# Reshaping a minibinder for mannose-6-phosphate isomerase

Our target was a bacterial mannose-6-phosphate isomerase.

Target sequence: MTPIDLAAKLSQFDATWTPHVVADLNGQQVKLAKLEGAFVWHDHADEDELFWVVSGRLRIEFRDAPDAVLGPGQIVVVPRGVEHRPVAEPTAEVVLFEPATTKHTGDVDSERTVRDLPRL

Starting binder: DRVEAQIRELLDDIRSEDNEGMIYQQMKVAFEAFERARGDKRHHRRHKEVLLELLAVARERAKSPAAKELAERAYEAVAAQ

Every structure here, and every gain, loss or tie in binding, was estimated by computation rather than measured.

## Q26V and K28L

We began with two replacements in binder helix 2. Q26 only grazed target V40, and K28 had no stable partner.

In the Q26V/K28L mutant, the predicted interaction with the target was strengthened, and this became the reference, the design to beat. V26 still grazed V40, while L28 settled against target V114 and R115. Trading a charge for nonpolar packing plausibly helped, though neither replacement was tried alone.

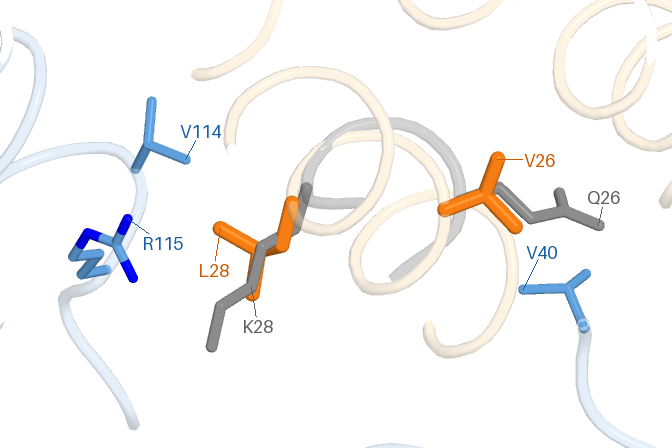
K28L and Q26V beside target V40, V114 and R115, with old side chains gray, new ones orange and target residues blue. Only one of the repeated predictions is pictured each time, with dashes for its possible hydrogen bonds; some don't hold up in repeat predictions, and the text doesn't count them.

## L10Y and V78A

In binder helix 1, L10 rested on target V40. V78, in helix 4, made no lasting contact.

Think of L10Y with V78A as a predicted upgrade to binding; it became the reference. Y10 kept the V40 contact and added a hydrogen bond to the backbone of target W41. Binder D13 now also met target V40, and binder V26 met target F39. Tyrosine, offering both a ring and a hydroxyl, seemed the likelier contributor.

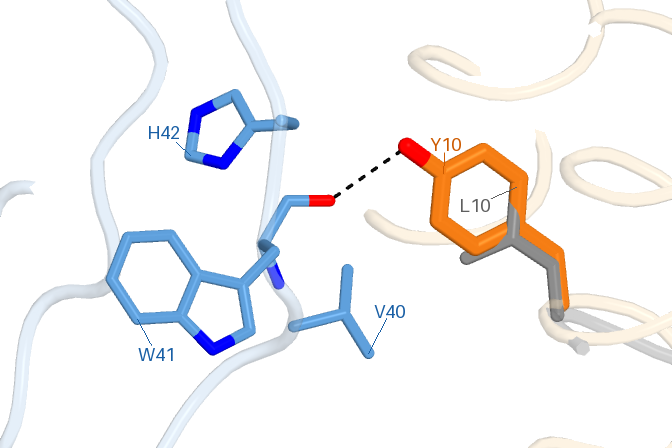
L10Y with target V40, W41 and H42.

## E32D and R73K

Binder E32, in helix 2, lay against target H44 and hydrogen-bonded to it, close to the like charge of target E47. R73, in helix 4, leaned on target T113, hydrogen-bonded to its backbone and formed a salt bridge with target D116.

The prediction placed E32D/R73K about level with the reference, which stayed. D32 exchanged H44 for a salt bridge with target R115, and K73 kept only the T113 packing. Gains and losses may have cancelled, or these polar contacts mattered little.

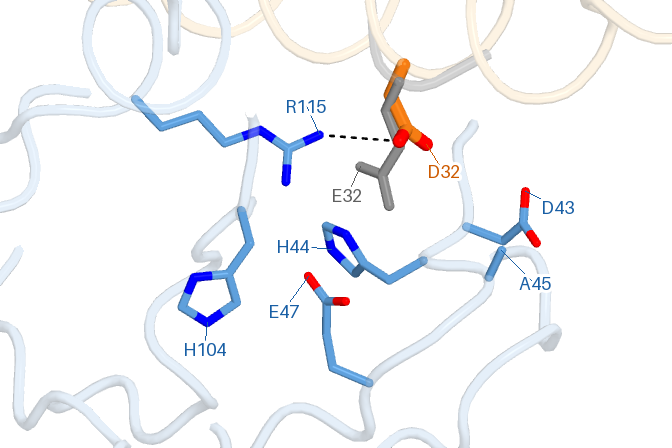
E32D among target H44, E47 and R115.

## Q6D, D13P and Q81N

Back in binder helix 1, Q6 brushed target W41 and E83, and D13 sat against target V40. Q81, at the binder's tail, had no regular contact.

All told, this mutant was predicted to bind more weakly, and it was dropped. P13 still touched V40, while D6 and N81 had no partners. Proline may have disturbed the helix, or aspartate may have been unwelcome near acidic E83.

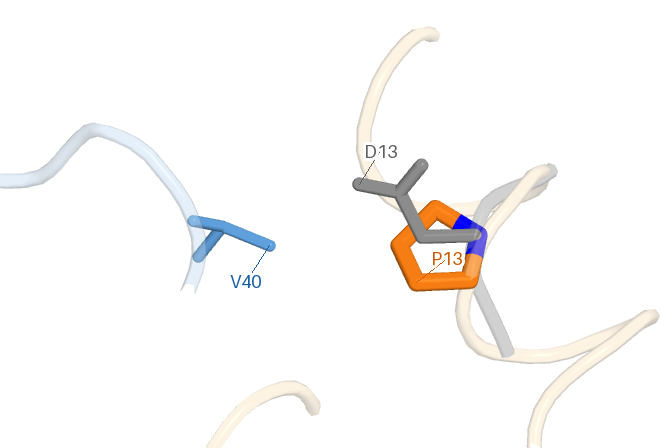
D13P next to target V40.

## M22R, V26P and R73K

In binder helix 2, M22 nestled against target W17 and F39, and V26 against target F39 and V40. R73 engaged target T113 and D116.

In this mutant, the modelled interaction was greatly weakened, and the reference stood. The binder could not be placed reliably, so we had no new contacts to read. Since R73K had been tolerated earlier, suspicion fell on putting a charge against the aromatic patch and a proline inside the helix.

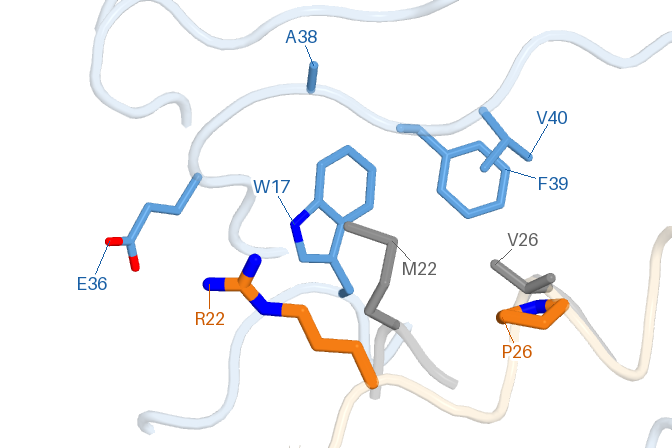
M22R and V26P, laid onto the earlier design's pose, near target W17, F39 and V40.

## E35M and R73K

Binder E35, late in helix 2, skimmed target T105 and G106. R73 again started with its links to target T113 and D116.

Think of this pair as roughly neutral for predicted binding; it was not kept. M35 skimmed target T105 and E111, and K73 retained just its T113 packing. Again the arginine's polar bonds looked dispensable, and position 35 seemed too peripheral to matter much.

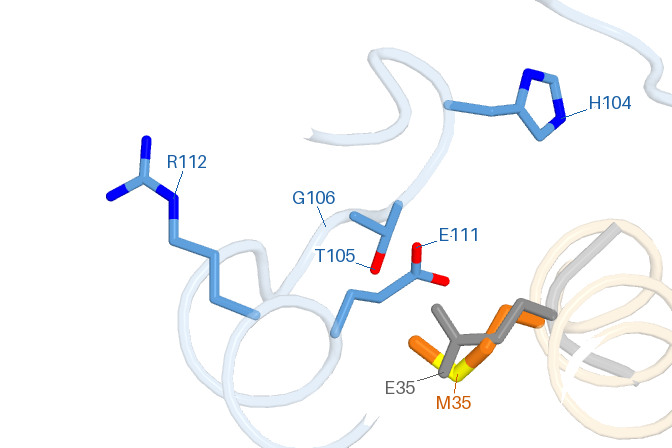
E35M near target T105, G106 and E111.

## M22W, V26F and V29S

These replacements ran along one face of binder helix 2. All three old residues touched target F39, with M22 also reaching target W17, V26 target V40, and V29 target H42.

The calculation placed this mutant far below the reference, and it was discarded. No trustworthy bound arrangement emerged. Two large rings may have overcrowded a close fit while serine removed nonpolar surface, but we could not separate those effects.

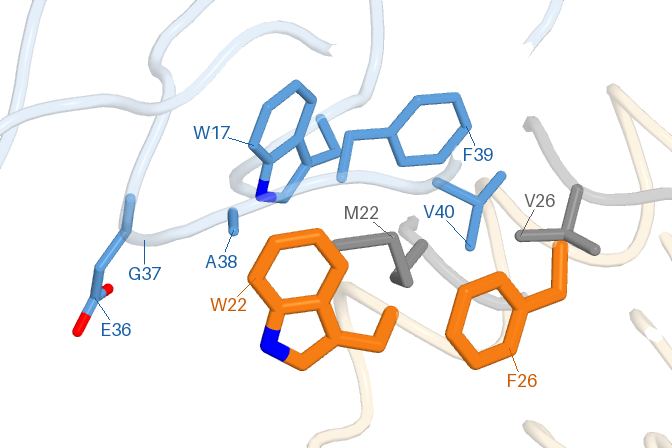
M22W and V26F with target W17, F39 and V40.

## Q6R, E32D and E35M

Binder Q6 lightly touched target W41 and E83, E32 hydrogen-bonded to target H44, and E35 just reached target T105 and G106.

All told, this mutant was expected to bind about as before, so the reference remained. R6 formed a salt bridge with E83, D32 merely grazed target D43, and M35 had no lasting contact. The new charge pair may have offset the loss at H44, or both may have been minor.

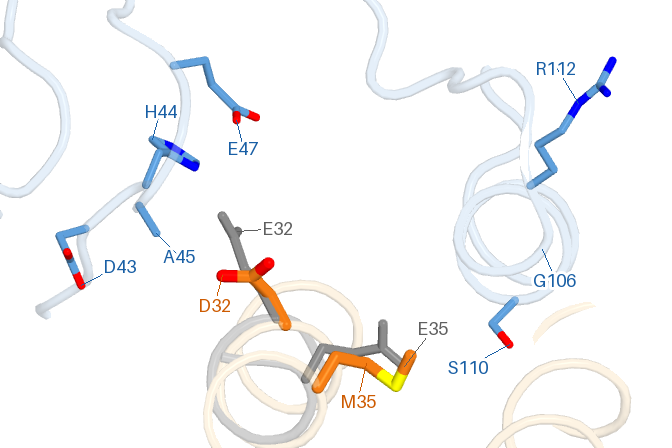
E32D and E35M near target D43, H44, E47 and G106.

## E32D and E35M

Here the same helix 2 replacements came without Q6R. Recall that E32 engaged target H44, while E35 brushed target T105 and G106.

In the E32D/E35M mutant, the predicted interaction was essentially preserved, and the reference stayed. D32 brushed target D43, M35 brushed target D107 and V108, and binder N19 gained a hydrogen bond to target E36. Set beside the previous mutant, this suggested that Q6R had added little in that background.

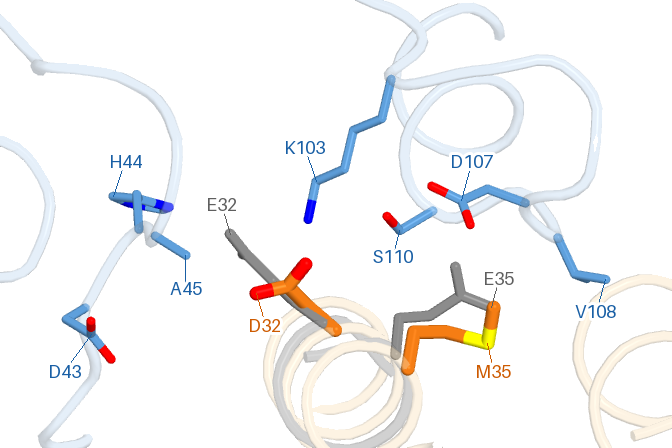
E32D and E35M with target D43, H44, D107 and V108.

## Y24F and Q25I

In binder helix 2, Y24 hydrogen-bonded to the backbone of target V114 and D116. Its neighbour Q25 lay on target P19 and F39.

Think of Y24F/Q25I as a predicted downgrade to binding, and one we left behind. F24 had no stable contact, although I25 kept both partners and added target W17. Losing the tyrosine hydroxyl was a plausible cause, but a cost from the isoleucine could not be excluded.

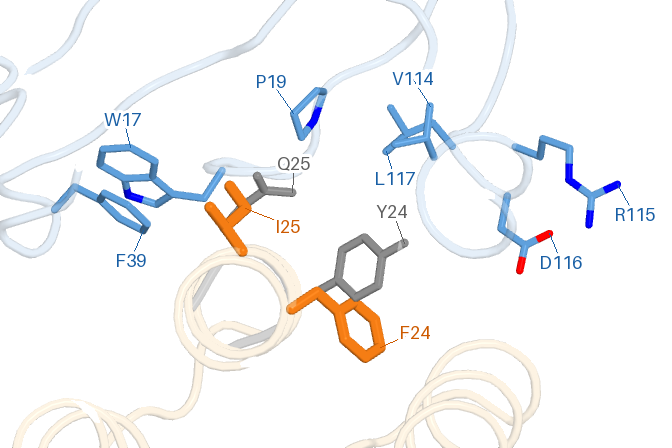
Q25I and Y24F among target W17, P19, F39, V114 and D116.

## A37N, A56K and A77I

These three alanines sat in binder helices 2, 3 and 4, respectively. None consistently touched the target.

Modelling placed the mutant roughly level with the reference, and it was not adopted. N37 and K56 stayed out of contact, I77 grazed target T113 and V114, and binder E32 gained a salt bridge with target R115. These positions probably lay far enough from the central interface to accept larger side chains.

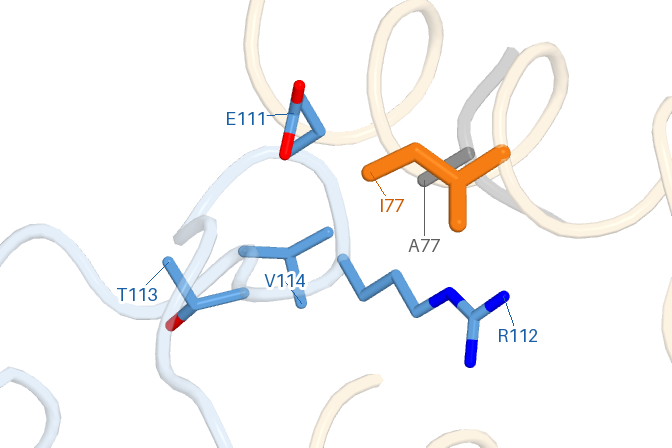
A77I beside target T113 and V114.

## G21W and A74M

Binder G21, near the start of helix 2, just touched target T16, W17 and T18. A74, in helix 4, rested on target V114.

All told, this mutant was predicted to bind far more weakly, and it was rejected. W21 lay against target A15, and M74 only skimmed V114. Binder Q25 gained a hydrogen bond to the W17 backbone, and A77 reached target V108. However, Q25 lost target P19, V26 lost target F39, and E32 lost its hydrogen bond to target H44. Tryptophan probably forced a shift where glycine had allowed a close approach.

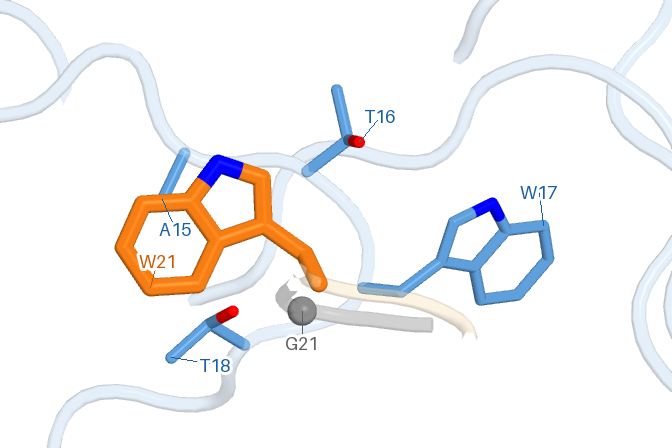
G21W with target A15, T16, W17 and T18.

## Q25M and V26W

These neighbours in binder helix 2 shared target F39. Q25 also touched target P19, and V26 target V40.

In the Q25M/V26W mutant, the computed interaction was sharply weakened, so the reference held. Both new residues kept the old partners and M25 added target W17, while binder D13 lost V40. Those contacts hardly explained so large a drop, though tryptophan's bulk may have strained the fit.

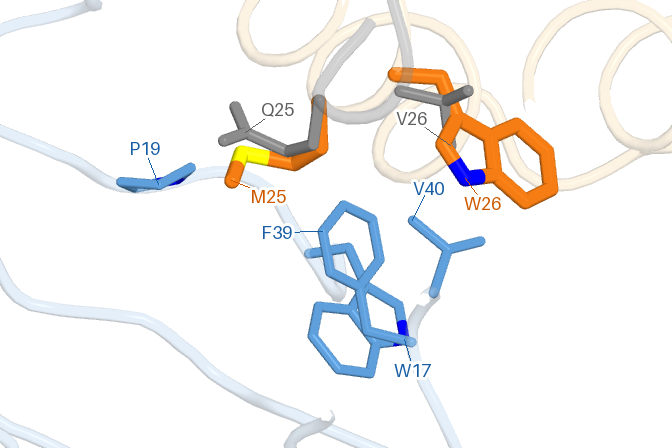
Q25M and V26W near target W17, P19, F39 and V40.

## G21M and V26W

Binder G21 skirted the target loop from T16 to T18, and V26 leaned on target F39 and V40.

Think of this pair as a severe downgrade to predicted binding, and it too was dropped. The binder found no dependable position on the target. Every mutant that enlarged position 21 or replaced V26 had fared badly, suggesting limited room, although each carried other replacements too.

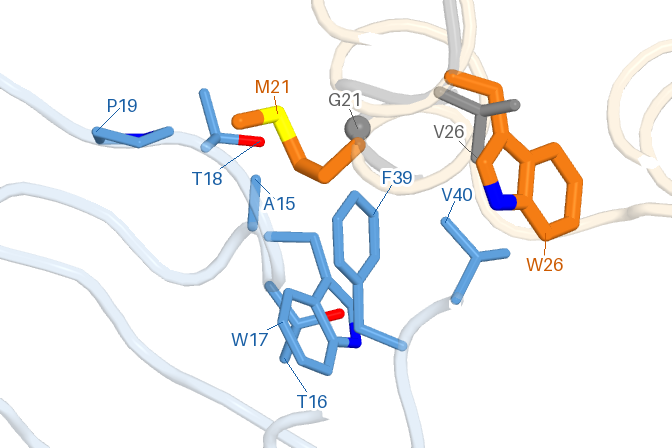
G21M and V26W, laid onto the earlier design's pose, near target T16, W17, T18, F39 and V40.

## N19M and Y24K

N19, in the binder loop before helix 2, hydrogen-bonded to target T16. Y24 bonded to the target backbone at V114 and D116.

The prediction placed N19M/Y24K far below the reference, which stayed. The complex was too uncertain to show new contacts. Methionine lacks asparagine's amide and lysine lacks tyrosine's rigid ring and hydroxyl, so polar anchoring may have been lost at either site.

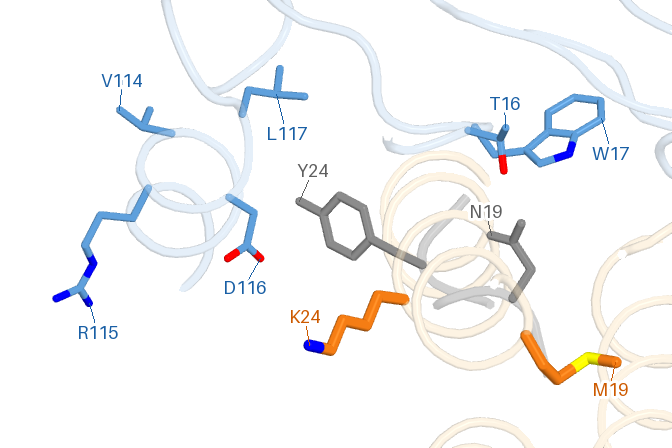
Y24K and N19M with target T16, V114 and D116.

## E32D and A77L

Binder E32 sat against target H44, near acidic target E47. A77, in helix 4, had no regular partner.

All told, this mutant was predicted to bind much the same, and it was not carried forward. D32 hydrogen-bonded to target H104 and paired with target R115, while L77 met target E111. Every mutant containing E32D had tied, suggesting that this acid could change partners cheaply.

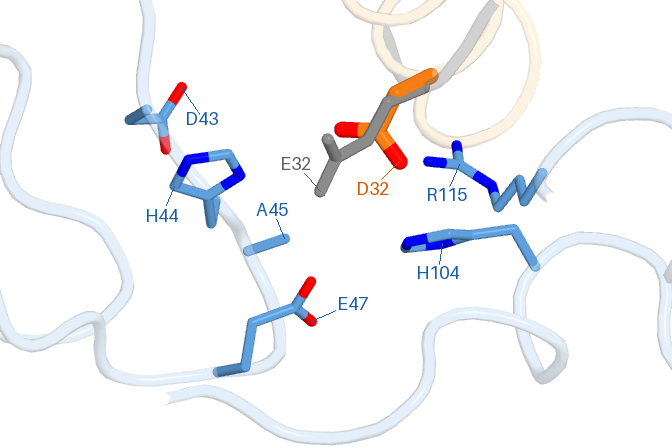
E32D among target H44, E47, H104 and R115.

## Q6R, I7L and A74L

In binder helix 1, Q6 grazed target W41 and E83, and I7 had no stable contact. In helix 4, A74 lay on target V114.

In this mutant, the predicted interaction was strengthened, giving us a new reference. R6 formed a salt bridge with E83, despite the nearby positive charge of target R63. Neither leucine held a target contact, and binder V26 lost target F39. The same bridge had brought no clear gain earlier, so the contacts did not fully explain this. The leucines may have adjusted the binder's own packing.

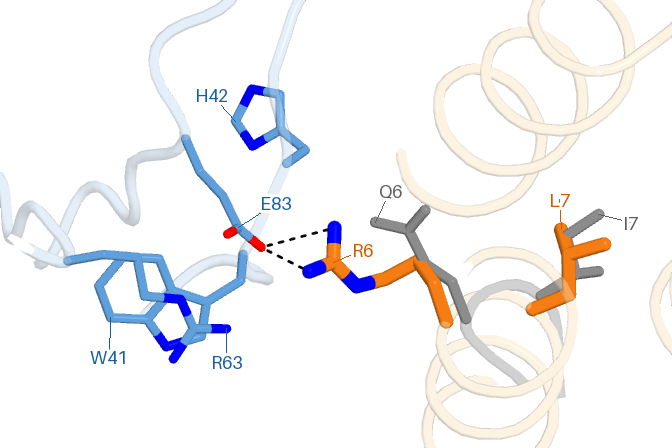
Q6R and I7L near target W41, R63 and E83.

## M22S and R73A

Binder M22 rested on target W17 and F39. In the new reference, R73 only brushed target T113.

Think of M22S/R73A as a large predicted downgrade to binding; the reference stood. S22 touched W17 but not F39, A73 had no partner, and binder V26 regained F39. With R73 already marginal, the likelier cost was losing methionine's nonpolar reach across both rings.

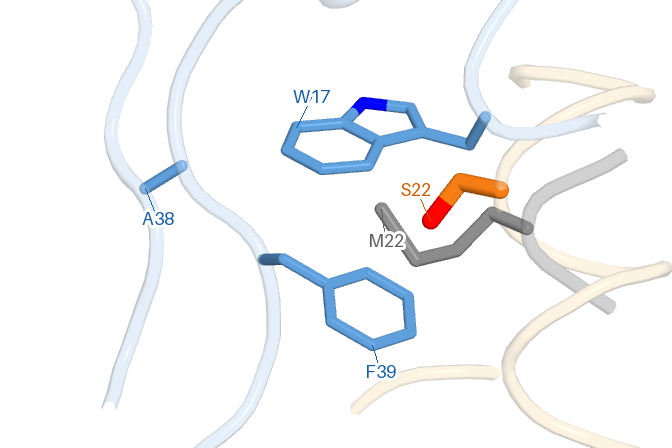
M22S beside target W17, A38 and F39.

## The final design and what this target wants

The best design carried Q6R, I7L, L10Y, Q26V, K28L, A74L and V78A. It was predicted to bind far better than the start, with a confidently modelled interface.

Final sequence: DRVEARLREYLDDIRSEDNEGMIYQVMLVAFEAFERARGDKRHHRRHKEVLLELLAVARERAKSPAAKELAERLYEAAAAQ

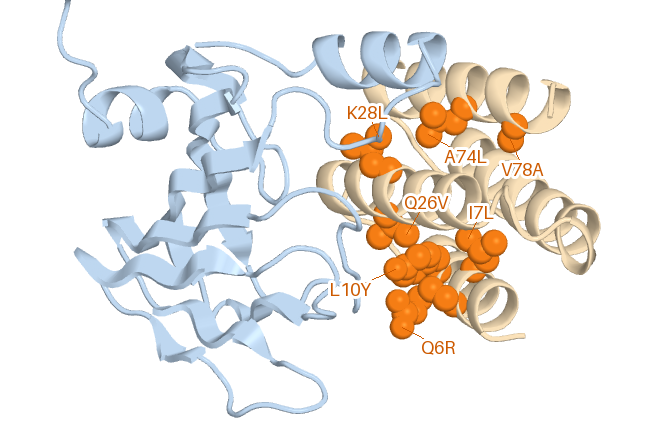
The whole final complex, with the target pale blue, the binder pale orange and side chains that differ from the start as orange spheres.

So what should we take away? The predictions favored a binder whose helix 2 fitted closely against target W17, P19, F39, V40 and H42. That meant glycine at 21, flexible nonpolar methionine at 22, glutamine at 25 and compact valines at 26 and 29, with leucine nearby at 28.

Around that centre, they favored tyrosine at binder position 10, reaching target V40 and the W41 backbone, and keeping the hydrogen-bonding side chains of binder N19 and Y24. Binder R6 paired with target E83, and binder R36 with target D43, though R6 showed no benefit of its own and R36 was never varied. Binder positions 32, 35 and 77 tolerated what was tried, as 73 tolerated lysine.

The predictions disfavored bulk at binder positions 21 and 26, arginine, serine or tryptophan at 22, proline in the contacting helices, and removing the polar groups of N19 and Y24. Because replacements always came in groups, each of these preferences remained an inference.